The target is the methylated-DNA-[protein]-cysteine S-methyltransferase DNA binding domain-containing protein.

Target sequence: MSTPELERKVLFFLKIMPKGKVATYKSVGNRFGLHPRVIGLIMKRNKHPELYPCFKVVKSDGEVGGYSGPGGVRRKVELLRKDGVEFKRRINLKRYLWG

Starting binder sequence: MIKIEDLKDPITFAGDEGEYMVLGYDEKEKENYILAIKDGKQVAAIKRSDEQVAELFDKLSGDEKEDSSDEDFREYLKKNEEKLKKAIEELLNQ

Folding the sequences together gives this model.
Amino acid sequence: MSTPELERKVLFFLKIMPKGKVATYKSVGNRFGLHPRVIGLIMKRNKHPELYPCFKVVKSDGEVGGYSGPGGVRRKVELLRKDGVEFKRRINLKRYLWG
Amino acid sequence: MIKIEDLKDPITFAGDEGEYMVLGYDEKEKENYILAIKDGKQVAAIKRSDEQVAELFDKLSGDEKEDSSDEDFREYLKKNEEKLKKAIEELLNQ
């Protein structure tokens, strides 16, 4: 599978994720047979975060992780909360993890 | 030959005096590249798909993959610097 085709599948997975749910770099990696670090690279490359909500991909320890979009991690936190994900420091993955 | 300035989000790793490597993404070709720089000169460029980059990282992580974040990526590369350098050098000699 080519890099563009695989990237599109990963981004589409984000699009179909229910409101108020998250995924982790590891869970997405396991789904697509990719190392979690490669999922992180794909998230950085996302040109259309308004269509493919990369803000919904977080760390497996519940930490938000990085965000390459405007406003950085602070904006990622805002987007998660607007989407209905409640947390102080770490996201409760037992409650919010999808897929 | 593709150069560092052509790559998105280039990450320098495996560096010591005058010898280091760069992982980056070429938006035009939609492919990853690993560049080798020696004494200020680019001496090699290796094109890698996302699957091939994942295979490289799998060799470093063994059977268990550490959870990751974008912020930990530079530290991950530094931690595995010698293994990465060795693996890439073997690729260059093929």

All structures and binding outcomes here are computational predictions, and none has been measured.

Trial 1. Is the binder predicted to bind worse after D50V than the starting design does?

Result: Yes, far worse. Asp50, in the binder's first helix, lies against target Thr3 and Val38, with a backbone hydrogen bond to Thr3 and a salt bridge to target Arg45. With valine, no reliable bound arrangement emerges, plausibly because a neutral side chain cannot pair with the arginine's charge. The starting sequence remains the working design.

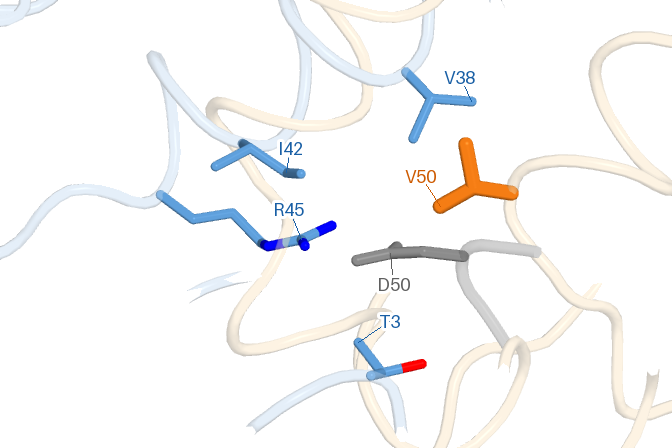
D50V laid onto the earlier pose, with the old side chain gray, the new one orange, and target Thr3, Val38, Ile42 and Arg45 blue. Each close-up shows one of several predicted models, with close polar atoms joined by dashes; some don't hold up in repeat predictions, and the text doesn't count them.

Trial 2. Is predicted binding to the target lower or higher after D50F?

Result: Much lower. Phenylalanine removes the like-charge pairing of binder Asp50 with nearby target Glu7, but it also gives up the salt bridge to target Arg45, and the binder cannot be placed with confidence. Extra hydrophobic surface seems a poor exchange for the acid.

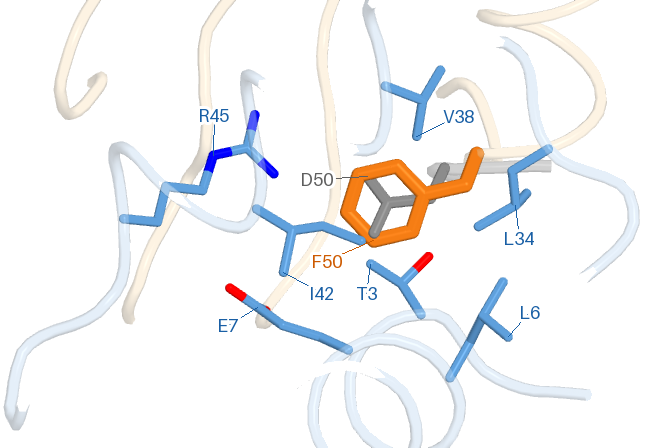
D50F among target Thr3, Glu7, Val38 and Arg45.

Trial 3. Is binding expected to be better after Y76Q, or not?

Result: Not better; it is far worse. Tyr76, in the binder's second helix, rests against target Arg37, and the glutamine variant yields no dependable complex. An aromatic ring offers arginine a broad, flat surface that a small amide probably cannot match.

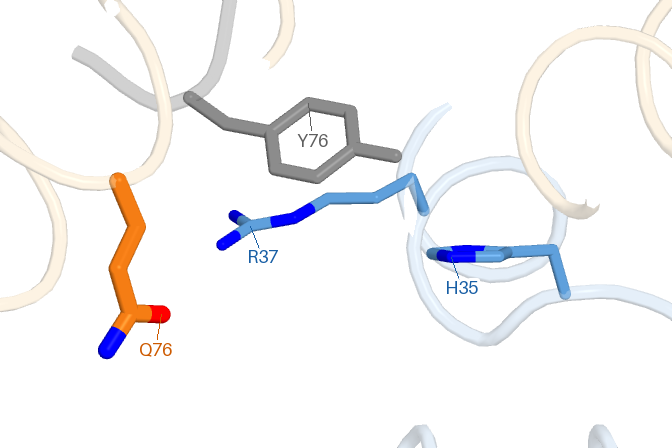
Y76Q overlaid on the earlier pose, beside target His35 and Arg37.

Trial 4. Does D50L tend to improve or spoil predicted binding?

Result: It spoils it badly. Leucine branches much as aspartate does but has no charge, and it leaves the binder without a credible position on the target. This suggests that shape alone cannot replace the pairing of binder Asp50 with target Arg45.

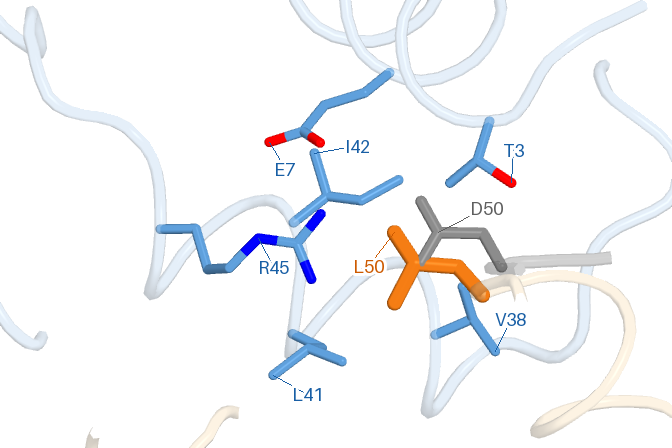
D50L with target Thr3, Val38, Leu41 and Arg45.

Trial 5. Is the binder predicted to bind worse after S61D than the working design does?

Result: No, it binds better in the prediction. Ser61, in the binder's first helix, hydrogen-bonds to target His35. Aspartate keeps that bond and also presses against the histidine. A carboxylate is a strong hydrogen-bond acceptor, and the fuller contact apparently outweighs a new like-charge approach to the binder's own Asp67. S61D joins the working design.

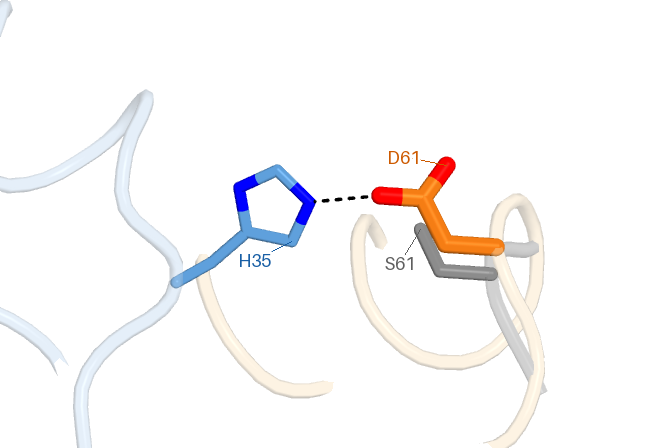
S61D next to target His35.

Trial 6. Is computed binding lower or higher after D67E?

Result: Neither; essentially the same. Binder loop residue Asp67 touches target Lys59 and Ser60, hydrogen-bonding to the serine's backbone and side chain. The longer glutamate keeps Lys59, loses Ser60, makes a backbone hydrogen bond to target Arg37 and no longer sits close to binder Asp61. The gains and losses appear to cancel, and Asp67 stays.

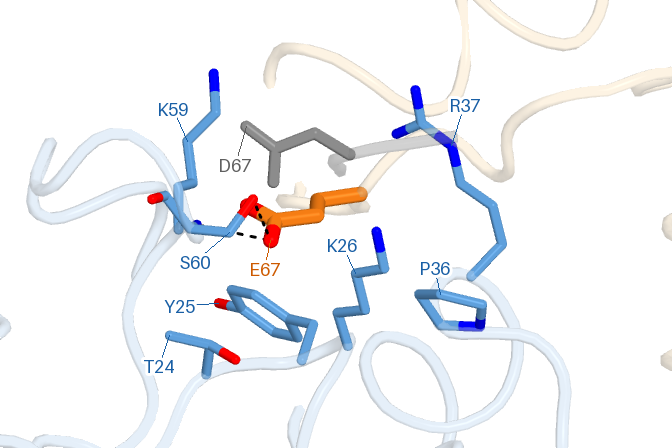
D67E with target Arg37, Lys59 and Ser60.

Trial 7. Is predicted binding better after A54S, or not?

Result: Better, yes. Ala54, in the binder's first helix, sits against target Leu34 and His35. Serine stays against Leu34 and hydrogen-bonds to the His35 backbone, so the likely benefit is a polar link for very little added bulk. Binder Asp70 and Glu71 also gain backbone hydrogen bonds to target Lys59 and Arg37, respectively. A54S is carried forward with S61D.

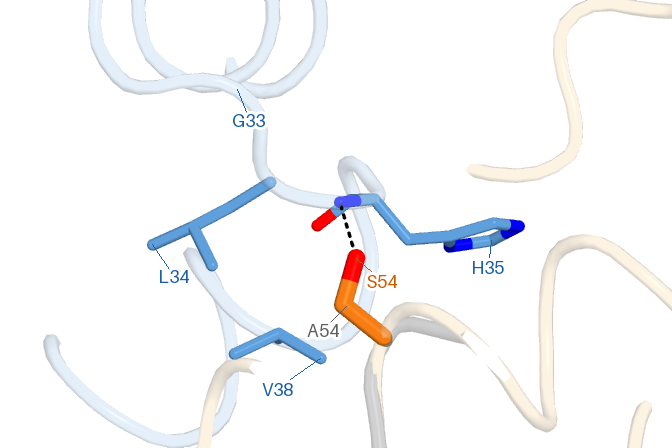
A54S beside target Gly33, Leu34, His35 and Val38.

Trial 8. Is F57Q expected to improve or spoil binding to the target?

Result: To spoil it, severely. Phe57, in the binder's first helix, spans target His35, Arg37 and Val38. With glutamine, the prediction settles on no trustworthy complex. The ring probably suits this patch because it can cover both flat side chains and a hydrophobic valine, which a flexible polar group does poorly.

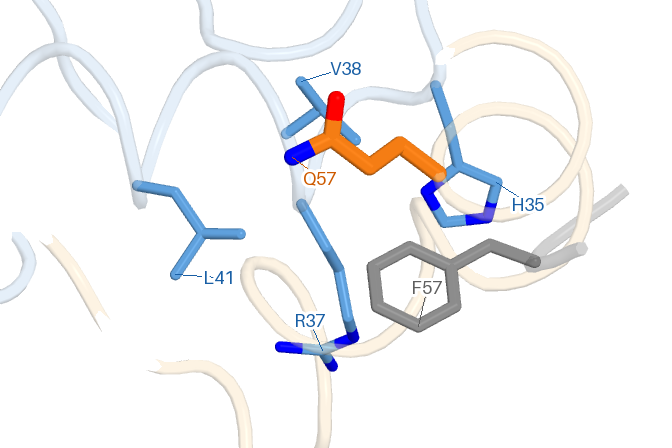
F57Q placed on the earlier pose, with target His35, Arg37, Val38 and Leu41.

Trial 9. Does K30E make a worse predicted binder than the working design?

Result: No, a better one. Position 30, on the binder's third strand, touches target Pro4 as either lysine or glutamate, so the local contact does not explain the gain. Farther away, binder Lys65 meets target His35 and Pro36, and binder Asp67 bonds to the backbone of target Ser60, while the backbone bonds from binder Asp70 and Glu71 disappear. The charge reversal may act indirectly. K30E joins A54S and S61D in the working design.

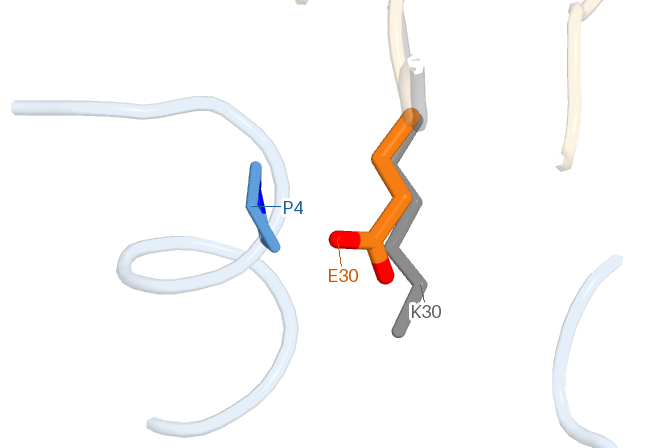
K30E beside target Pro4.

Trial 10. Is modelled binding lower or higher after Y25T?

Result: Much lower. Tyr25, on the binder's second strand, lies against target Arg45, which the short threonine hardly reaches. Also lost are the salt bridge from binder Glu27 to target Lys47, the hydrogen bond from binder Glu31 to target Thr3, and the contact of binder Glu51 with target Leu6. The ring may brace this whole side of the interface.

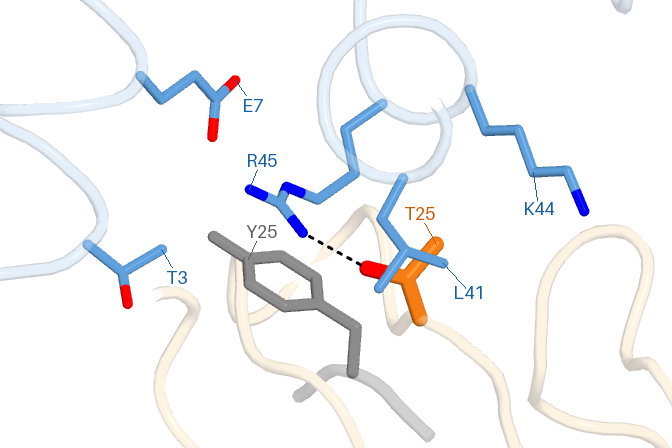
Y25T with target Thr3, Lys44 and Arg45.

Trial 11. Is binding predicted to be better after D50P, or not?

Result: No, it is far worse. Proline touches target Thr3 and Leu6 but lacks binder Asp50's backbone bond to Thr3, its contact with target Val38 and its salt bridge to target Arg45. Having neither a charge nor a backbone NH, proline seems ill equipped for this site. Binder Asp61 and Lys65 also leave target His35.

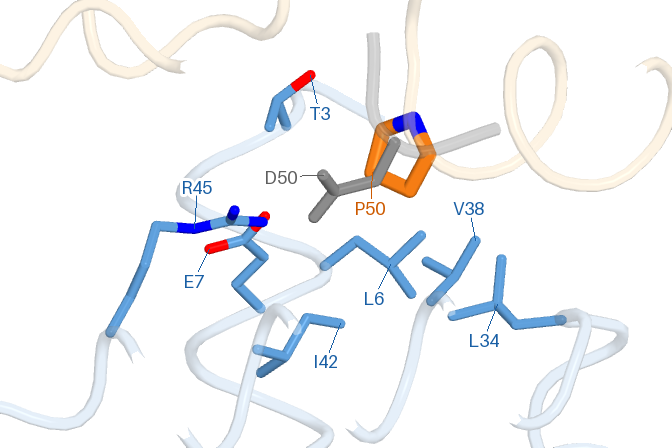
D50P among target Thr3, Leu6, Val38 and Arg45.

Trial 12. Does Y76E tend to improve or spoil computed binding?

Result: It spoils it greatly. Where binder Tyr76 leans on target Arg37, glutamate makes no lasting target contact, and the binder shifts. New hydrogen bonds, including one from binder Asn32 to target Arg45, do not compensate. Together with Y76Q, this suggests that the ring matters more here than polarity or a charge opposite to the arginine's.

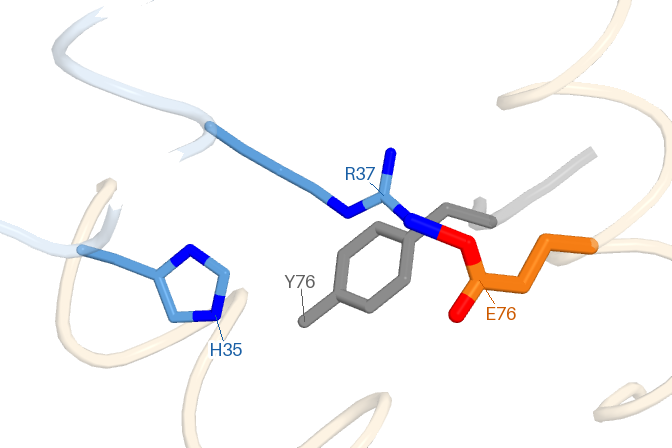
Y76E near target His35 and Arg37.

Trial 13. Is the binder expected to bind worse after L92K than the working design does?

Result: Yes, worse. Position 92, in the binder's second helix, has no persistent target contact as leucine or lysine, so direct contacts cannot account for the drop. Elsewhere, binder Asp61 and Lys65 lose target His35, while binder Glu66 gains target Tyr25, Lys26 and Ser60. Leucine may help the binder's own fold hold its binding face in place.

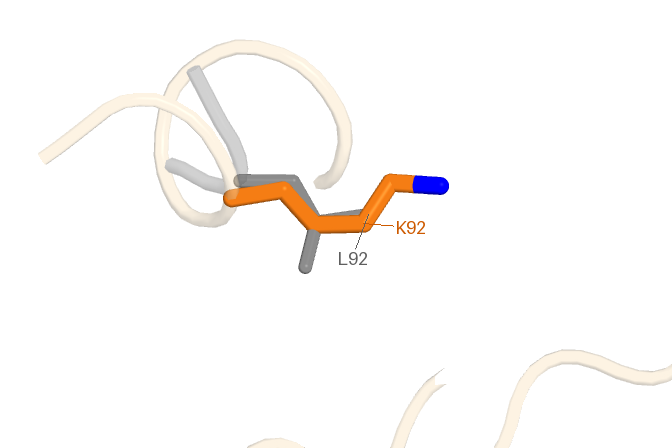
L92K, with no target residue near enough to draw.

Trial 14. Is predicted binding lower or higher after E30F?

Result: Lower. Phenylalanine touches target Pro4, as binder Glu30 does, but the binder moves on the target. Its Asp61 and Lys65 part from target His35, and its Glu66 meets target Tyr25, Lys26 and Pro36. Since lysine, glutamate and phenylalanine all reach Pro4, glutamate's advantage may lie in its negative charge.

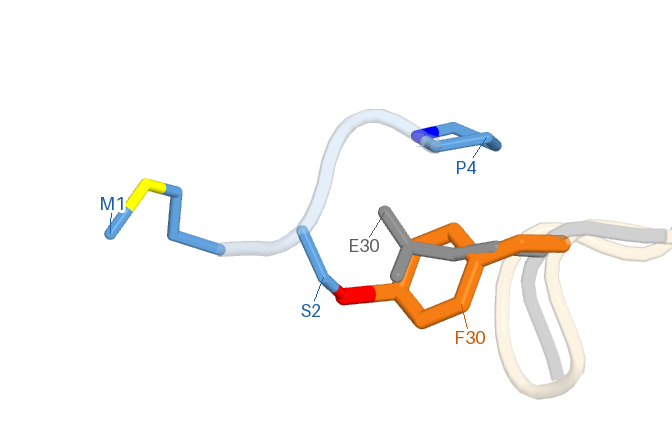
E30F with target Met1, Ser2 and Pro4.

Trial 15. Is modelled binding better after D50Y, or not?

Result: Not better; it is much worse. Tyrosine spreads across target Thr3, Glu7, Val38 and Ile42 and even hydrogen-bonds to target Arg45. Yet binder Asp50's salt bridge and its backbone bond to Thr3 are gone. Every replacement tried here removes the negative charge, which points to the ion pair as something broader contact cannot replace.

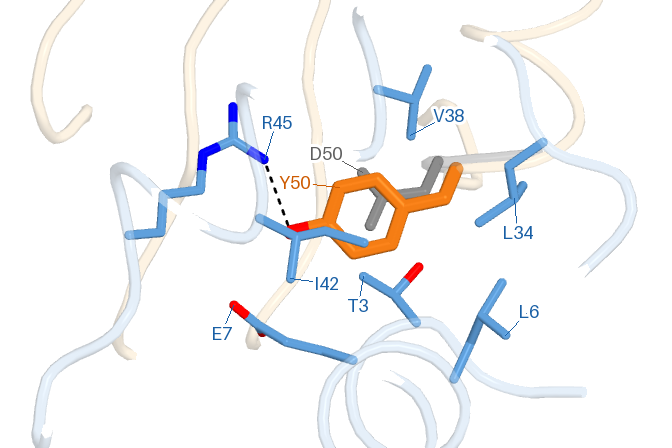
D50Y among target Thr3, Glu7, Val38, Ile42 and Arg45.

Trial 16. Is N32D predicted to improve or spoil binding?

Result: To spoil it, by a wide margin. Asn32, on the binder's third strand, only grazes target Arg45. Aspartate might seem a natural partner for that arginine, but no reliable complex results. So faint a contact does not explain the loss, though another acid near binder Glu30 and Glu31 could cause repulsion.

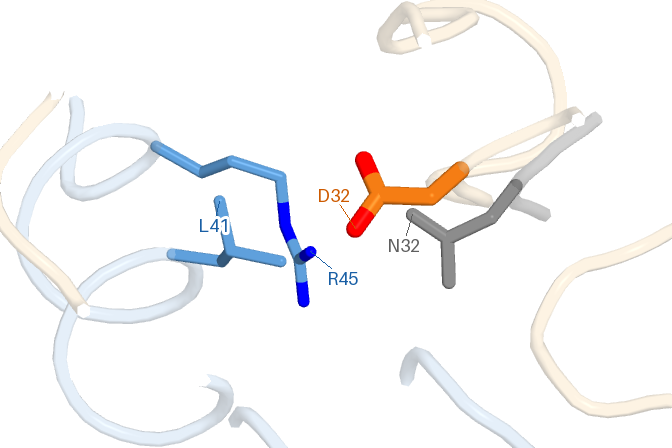
N32D superimposed on the earlier pose, with target Leu41 and Arg45.

Trial 17. Does Y25Q make a worse predicted binder than the working design?

Result: Yes, far worse. Glutamine still reaches target Arg45, but the binder shifts, separating its Glu27, Glu30 and Glu51 from target Lys47, Pro4 and Leu6, respectively. Binder Glu30 also ends up near the like charge of target Glu7. Taken with Y25T, this implies that touching Arg45 is not enough and that tyrosine's rigid ring helps set the binder's orientation.

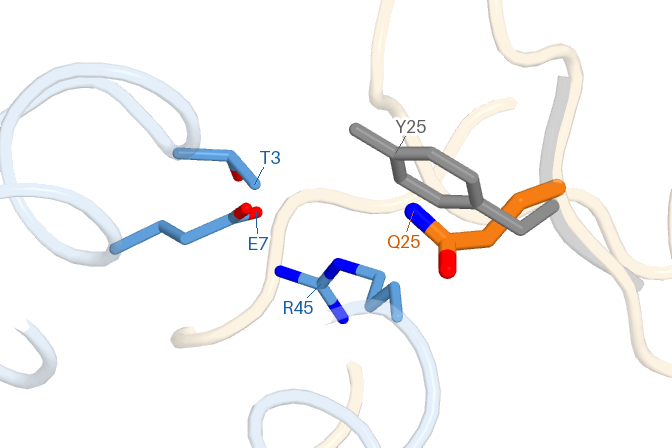
Y25Q with target Thr3, Glu7 and Arg45.

Trial 18. Is expected binding lower or higher after S54W?

Result: Far lower. Binder Ser54 fits against target Leu34 and bonds to the backbone of target His35, whereas tryptophan leaves no convincing bound structure. Alanine and serine are both accommodated, so the large indole probably lacks room this close to the target's main chain. Ser54 stays.

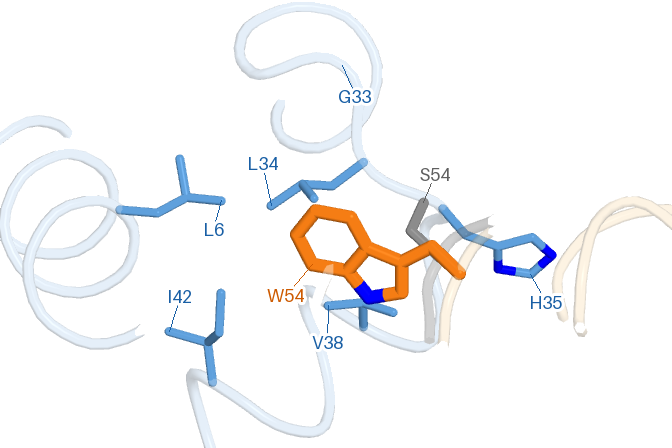
S54W laid onto the earlier pose, among target Leu6, Leu34, His35 and Val38.

The best design overall is K30E/A54S/S61D, which is predicted to bind far better than the starting design.

Final binder sequence: MIKIEDLKDPITFAGDEGEYMVLGYDEKEEENYILAIKDGKQVAAIKRSDEQVSELFDKLDGDEKEDSSDEDFREYLKKNEEKLKKAIEELLNQ

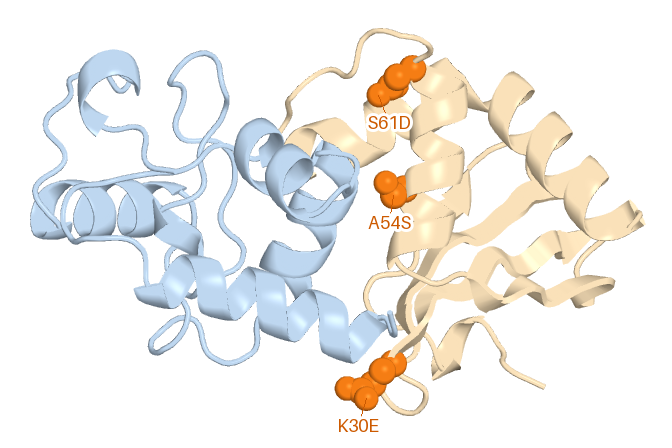
The whole final complex, with the target pale blue, the binder pale orange and the side chains changed by K30E/A54S/S61D as orange spheres.

Against this target, the predictions favor a binder that gives each of the arginines at the site suitable partners. Target Arg45 is best served by a salt bridge from binder Asp50 and a ring from binder Tyr25. Target Arg37 is met by the aromatic side chains of binder Phe57 and Tyr76, along with the untested Phe73.

Around target Leu34 and His35, the predictions favor compact hydrogen-bonding side chains: serine at binder position 54 for the histidine's backbone, and aspartate at 61 for the histidine itself. Glutamate is the preferred residue among those tried at binder position 30, although its contact with target Pro4 does not show why. Binder position 67 accepts either aspartate or glutamate.

The edits to avoid, by these predictions, are neutral replacements for binder Asp50, smaller polar residues in place of the rings at 25, 57 and 76, a bulky residue at 54, and lysine at 92, even though that position lies away from the target. Placing an acid near a target arginine is no guarantee of a gain either, since both N32D and Y76E sharply lower predicted binding.